# A minibinder for a Lactobacillus Txe/YoeB toxin

An arginine juts from a glycine-rich loop of the target, a Txe/YoeB family addiction module toxin from Lactobacillus. A 92-residue minibinder meets this loop with helix 3, while its helix 2 lies against a histidine-bearing loop and a nearby helix. Every structure here is predicted, and every binding outcome is computed from those models rather than measured.

Target sequence: MDLIWTDRAWNEYLTWYSKGESKIVKRINKLIEDIKRHPYTGIGRPEGMQKDSQHRWARRVTHSDRLVYCIEDHRLVIYSCMTHYEGFKNDK

Starting binder: QTPIEKLAAKGSNSLDSILKAMWFTAVDIATEASEKSGVDPAAVENVGWDQYDKAAAEAKKIDFKSPAEALDFVKKFEARVKREVKLFVESQ

A model of the two together, with the target as the first chain:
């Protein structure tokens, strides 16, 4: 399954790395591997984003950050990995 | 360095530092337990996060007056997660 990063997601991933947050980077990598095996079950308490037109899902990265993704034509698209999870105010 | 050791070294009593320490404490306990037992990692993680959700709600109501008070809270949380994860794994 091909892995695709949006510009936002890639910049957020690089930001975690540049801040020296190696534990967060390793967590994201583990989540991505798990998604490839079973996209909608597994670690990180996968949750479908209700009524989302892009059918996106989220998995837990930190206490406040989520990995937002979808599966499209057998491709894993990562939309973000530094999402402030306070009721989805800016999750689009 | 464990999340509790990192919190202790930082000397912080901020809510964000406490929540982050508890999050990764729960993840670490669940990961170790699932690897040793072979129990489904997602199920074990969920046990830890149920405890995290309760402790986080409590923490948001507390005015932590010192790093020592913050550290004590996280250590009590760690003990609770270890107990609940052990009970869950043994029940499988």
């Amino acid at each position: 399954m091909d892995l695709i990063w949006t510009d936002r997601a890639w910049n957020e991933y690089l930001t975690w790395y540049s801040k020296g947050e190696s534990k967060i980077v390793k967590r994201i990598n583990k989540l991505i591997e798990d998604i490839k095996r079973h996209p909608y079950t597994g670690i990180g308490r996968p949750e479908g984003m209700q009524k989302d037109s892009q059918h996106r899902w989220a998995r837990r990265v930190t206490h406040s950050d989520r990995l937002v993704y979808c599966i499209e034509d057998h491709r894993l698209v990562i939309y973000s990995c530094m999402t402030h999870y306070e009721g989805f105010k800016n999750d689009k | 360095q464990t999340p509790i050791e990192k919190l202790a070294a930082k000397g912080s009593n901020s809510l964000d530092s406490i929540l982050k320490a508890m999050w990764f404490t729960a993840v670490d306990i669940a990961t170790e337990a699932s690897e040793k037992s072979g129990v489904d990692p997602a199920a074990v993680e969920n046990v830890g996060w149920d405890q995290y959700d309760k402790a986080a709600a409590e923490a948001k109501k507390i005015d932590f007056k010192s790093p020592a008070e913050a550290l004590d809270f996280v250590k009590k949380f760690e003990a609770r997660v270890k107990r609940e994860v052990k009970l869950f794994v043994e029940s499988q």

Each variant is made from the baseline, the best design so far, and compared with it. Residues belong to the binder unless marked as the target's.

## The charged side chains of helices 2 and 3

With E45R/D53F, predicted affinity falls sharply. In the baseline, E45 forms a salt bridge with target R27, rests against target I43 and hydrogen-bonds to the backbone of target G44, while D53 pairs with target R45. The variant cannot be placed reliably, plausibly because it removes two acids and adds a positive charge opposite a basic surface.

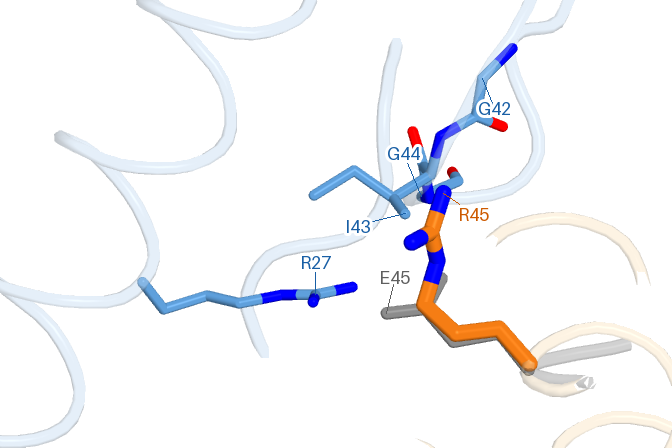
E45R laid onto the earlier pose near target R27, I43 and G44, with the old side chain gray, the new one orange and target residues blue. Only one of the repeated predictions is pictured each time, with dashes for its possible hydrogen bonds; a bond that most other predictions lack is treated as absent in the text.

D16E/K20V leaves predicted affinity about level, and the baseline stays. E16 keeps the hydrogen bond to target H63. V20 only grazes that histidine and lacks the lysine's salt bridge to target E21, and D53 loses its bridge to target R45. Neither bridge appears essential in this setting.

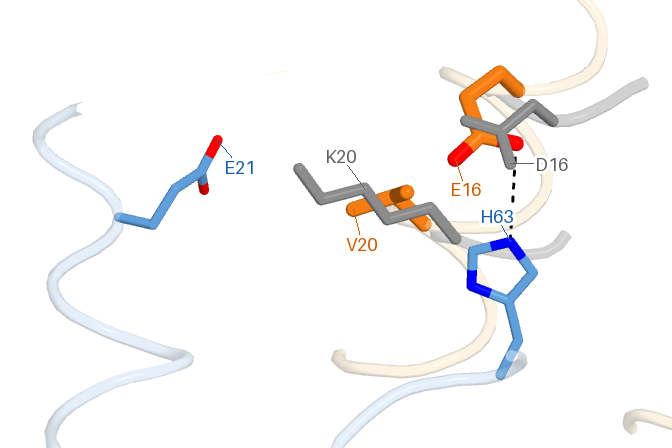
D16E and K20V beside target E21 and H63.

## The aromatic core and its borders

Predicted affinity rises with F24I/W49F, which becomes the baseline. F24 lay against target K23, I24 and T62, whereas the isoleucine just brushes target K23. F49 keeps the tryptophan's contacts with target G44 and R45 but gives up target R27 and R60. These losses do not explain the gain, which may come from a shift in fit: V27 now meets target R27, and E35 pairs with target K30.

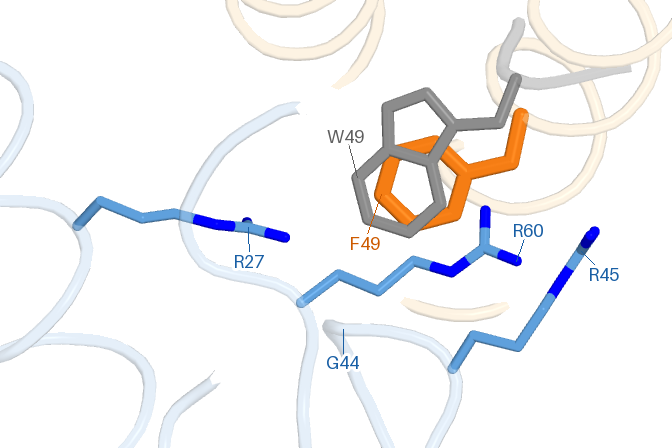
W49F among target R27, G44, R45 and R60.

A42P/Y52L lowers predicted affinity. Proline touches target G42 and I43 as alanine did, while L52 loses the tyrosine's faint contact with target H63. Elsewhere, I24 settles against target K23, but K20 leaves target H63 and W23 loses its hydrogen bond to the backbone of target V61. Either substitution could be disturbing how helix 2 sits.

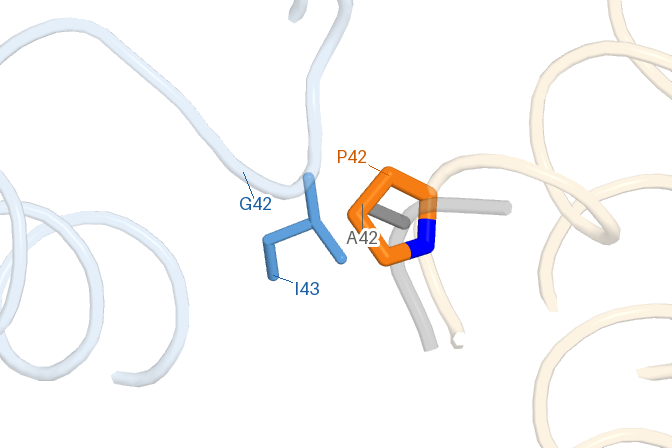
A42P next to target G42 and I43.

For L19W/E45S, predicted affinity falls steeply. L19 had rested on target H63, and E45 had engaged target R27, I43 and G44, but the variant has no dependable bound arrangement. Serine lacks glutamate's reach and charge, and tryptophan may crowd the histidine, so either could be responsible.

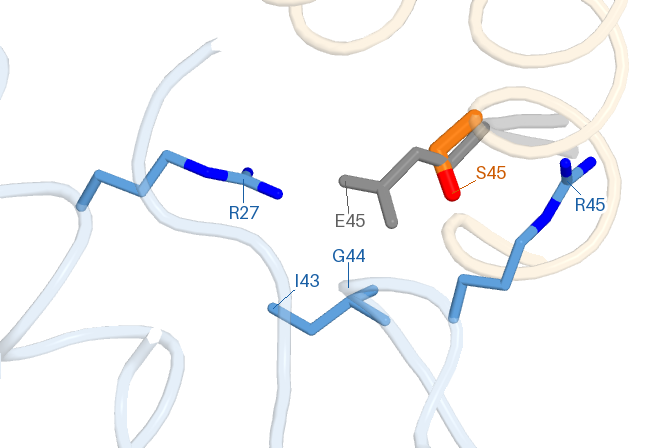
E45S with target R27, I43, G44 and R45.

S17D/I24F raises predicted affinity, and both substitutions carry forward. The restored F24 again covers target K23, I24 and T62. F49 reaches target R60 and Y52 meets target H63, although E35 loses its bridge to target K30. Position 17 goes from a marginal contact with target D91 to no steady contact, so the ring is the likelier contributor, though it is not tested alone.

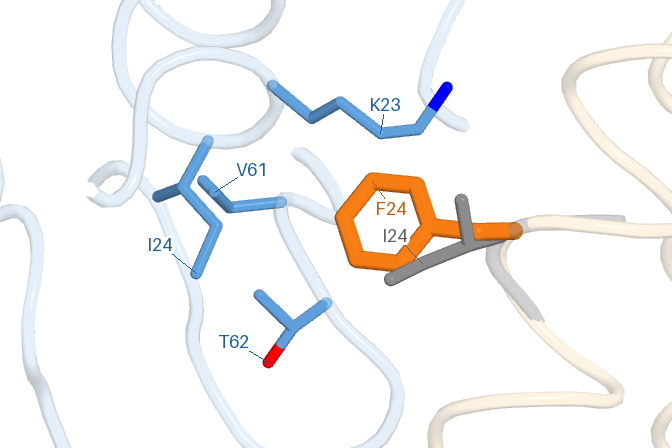
I24F facing target K23, I24, V61 and T62.

## Contacts along the two target loops

L19S/A42L brings a large fall in predicted affinity. S19 still touches target H63, but L42 contacts only target I43, where alanine also met target G42. K20 loses its bridge to target E21. Leucine may be too bulky so close to the loop backbone, and serine offers the histidine less nonpolar surface.

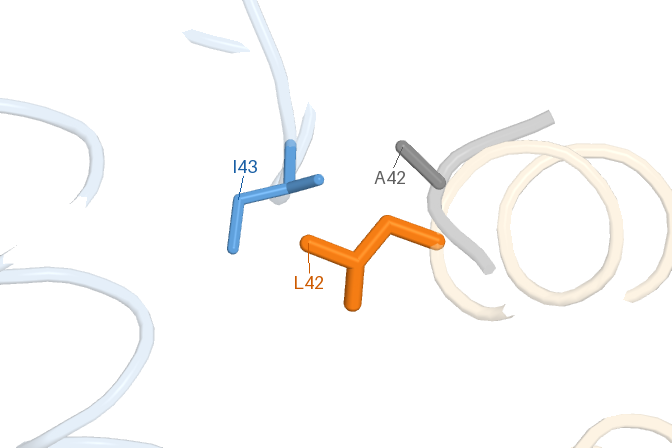
A42L beside target I43, with the old binder laid onto the new pose.

Predicted affinity falls with D16N/D53N. N16 preserves the hydrogen bond to target H63, whereas N53 only skims target R45 and R60, both salt-bridge partners of D53 in this baseline. Also lost are the backbone hydrogen bond from N46 to target R45, and the packing of F49 on target R60 and Y52 on target H63. Since the amides keep roughly the same shape, lost charge is a likely cause.

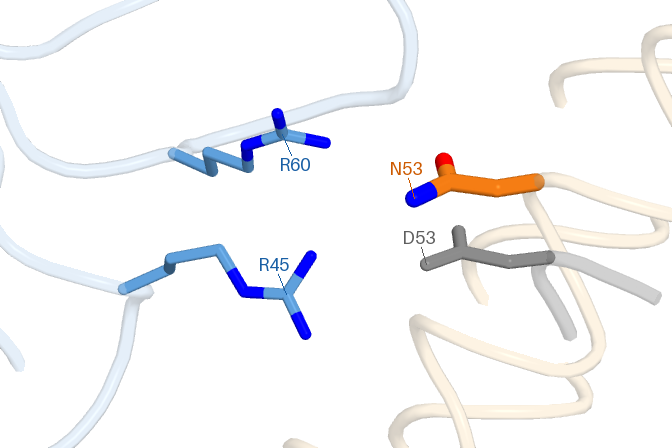
D53N opposite target R45 and R60.

Under K20I/A42L, predicted affinity drops far below the baseline. I20 stays against target H63 but cannot form a salt bridge with target E21, which pairs with K6 instead. L42 again holds only one of alanine's two contacts, this time target G42. Two large falls now share A42L, while an earlier replacement of K20 was tolerated, which points toward crowding at position 42.

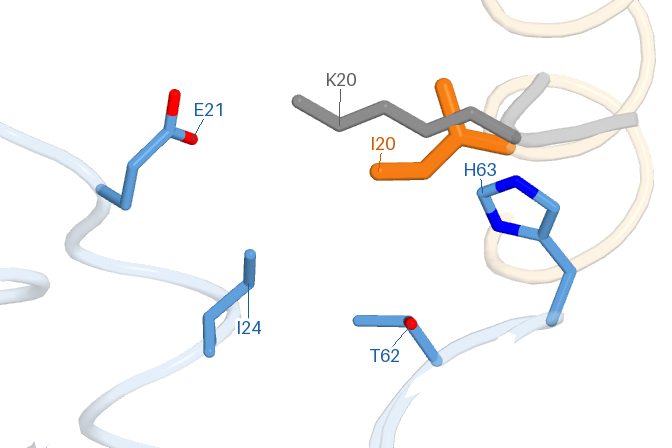
K20I near target E21, I24, T62 and H63.

## The central rings and neighboring acids

W23Y/F49W makes predicted affinity fall. Y23 keeps the tryptophan's packing along target R60 to H63 and its bond to the backbone of target V61, adding hydrogen bonds to target R27 and the backbone of target R60. W49 retains target R45 and R60 but loses target G44. The larger ring may fit the loop less well, though the two effects are not separated.

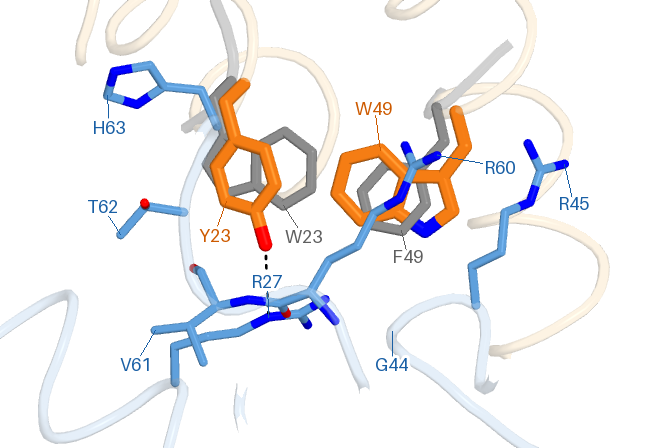
W23Y and F49W with target R27, G44, R45 and R60 to H63.

With D50S/D53Q, predicted affinity declines. Both aspartates had paired with target R45, and D53 with target R60 too. S50 makes no lasting contact, Q53 scarcely reaches target R45, and N46 loses its backbone hydrogen bond to that arginine. Neutral side chains at both positions probably leave this basic patch poorly compensated.

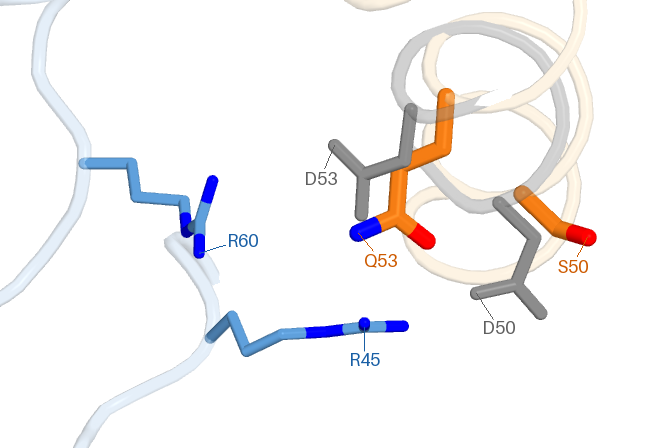
D50S and D53Q across from target R45 and R60.

Predicted affinity falls for F24H/F49N. The broad packing of both phenylalanines gives way to glancing contacts, H24 with target I24 and N49 with target R45 and R60. Lysine and arginine have long nonpolar stems, which these smaller, polar replacements probably cover less well.

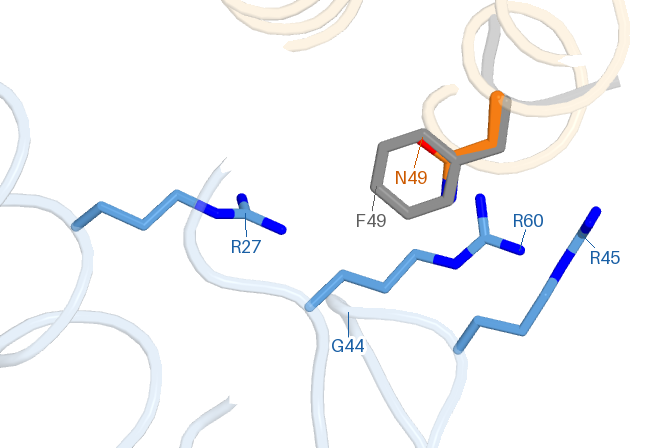
F49N among target R27, G44, R45 and R60.

W23Y/F24W lifts predicted affinity and becomes the baseline. Y23 keeps the packing along target R60 to H63 and bonds to the backbones of both target R60 and V61, where tryptophan bonded only to the latter. W24 holds target K23 and I24 and trades target T62 for target R27, while K20 loses its bridge to target E21. Because W23Y also appeared in a fall alongside F49W, the result seems to depend on the accompanying rings.

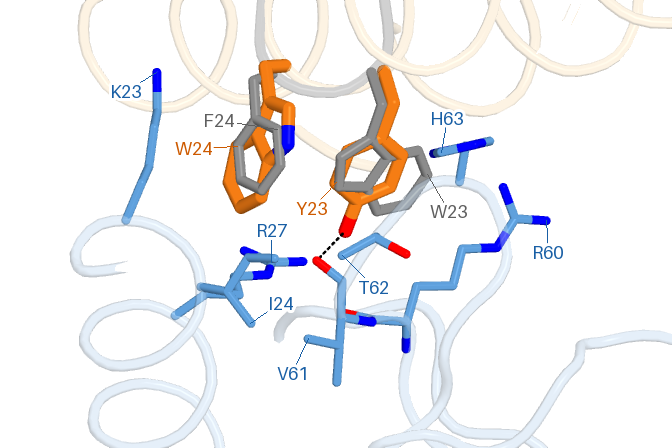
W23Y and F24W against target K23, I24, R27 and R60 to H63.

## Helix 3 at the glycine-rich loop

A42V/E45M sends predicted affinity sharply down. V42 keeps alanine's contacts with target G42 and I43, but M45 retains none of the glutamate's. Y23 also loses its packing and hydrogen bond with target R60, and N46 its bond to target R45, although W24 gains target T62. Losing E45 may loosen the wider interface, with valine's bulk possibly contributing.

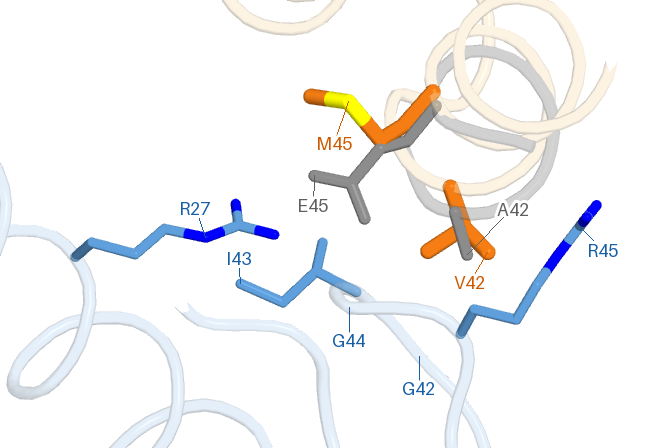
A42V and E45M beside target R27 and G42 to R45.

Predicted affinity holds roughly steady with N46G/D50T, which is not carried forward. G46 bonds to target R45 through its backbone in place of the asparagine's hydrogen bond, and T50 replaces a salt bridge to the same arginine with a hydrogen bond. With D53 still supplying charge, these contacts appear sufficient.

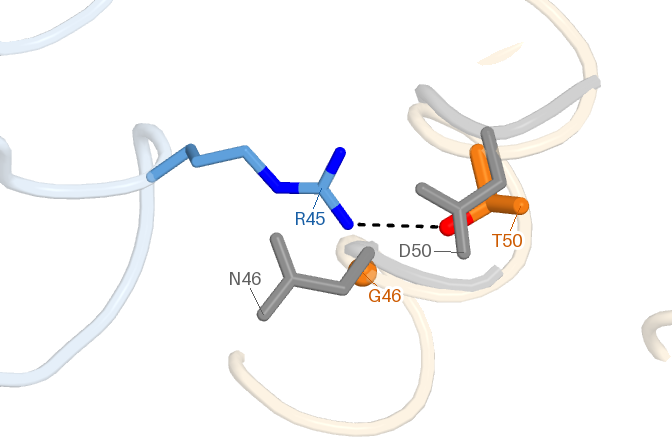
N46G and D50T around target R45.

P3Y/E45N lowers predicted affinity. Y3 lies against target K23, which proline hardly reached, and Y23 gains a hydrogen bond to target R27. N45 keeps the contacts with target I43 and the backbone of target G44 but loses the salt bridge to target R27. That charge pair is probably worth more than the added contacts.

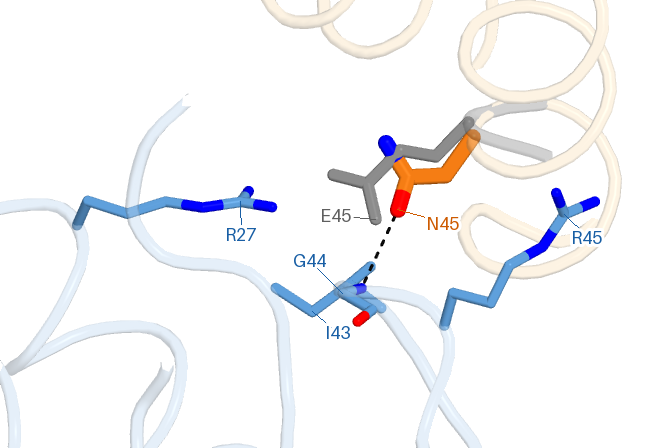
E45N near target R27, I43, G44 and R45.

## The whole interface

The best design is the W23Y/F24W variant, which differs from the start by S17D/W23Y/F24W/W49F. Its predicted affinity is far above the starting binder's, and its interface is modelled with confidence.

Final binder: QTPIEKLAAKGSNSLDDILKAMYWTAVDIATEASEKSGVDPAAVENVGFDQYDKAAAEAKKIDFKSPAEALDFVKKFEARVKREVKLFVESQ

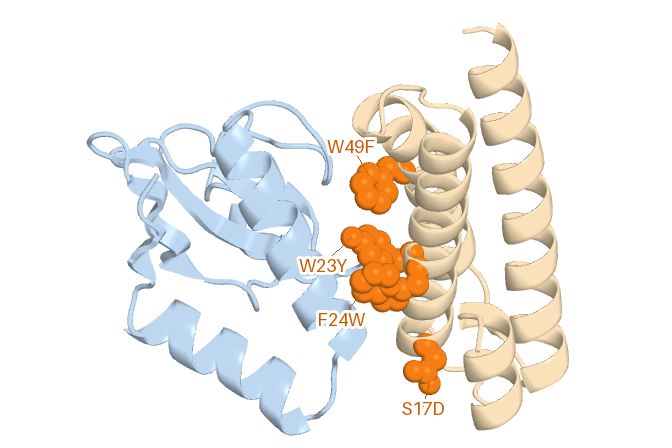
The final complex, with the target pale blue, the binder pale orange and side chains that differ from the start as orange spheres.

The predictions favor an aromatic core bordered by acids, although paired substitutions make each position's role an inference. In the best combination, Y23 bonds to the backbone of target R60 and V61, W24 covers target K23, I24 and R27, and F49 sits on target G44, R45 and R60. Position 45 favors glutamate, which reaches both target R27 and the glycine-rich loop, and every variant replacing it loses predicted affinity. Position 53 favors aspartate facing target R45 and R60, position 42 a small alanine, and position 19 leucine against target H63.

Positions 16, 20, 46 and 50 appear to tolerate some change. The predictions argue against added bulk at 42, small polar side chains replacing the rings at 24 and 49, and neutralizing 50 and 53 together.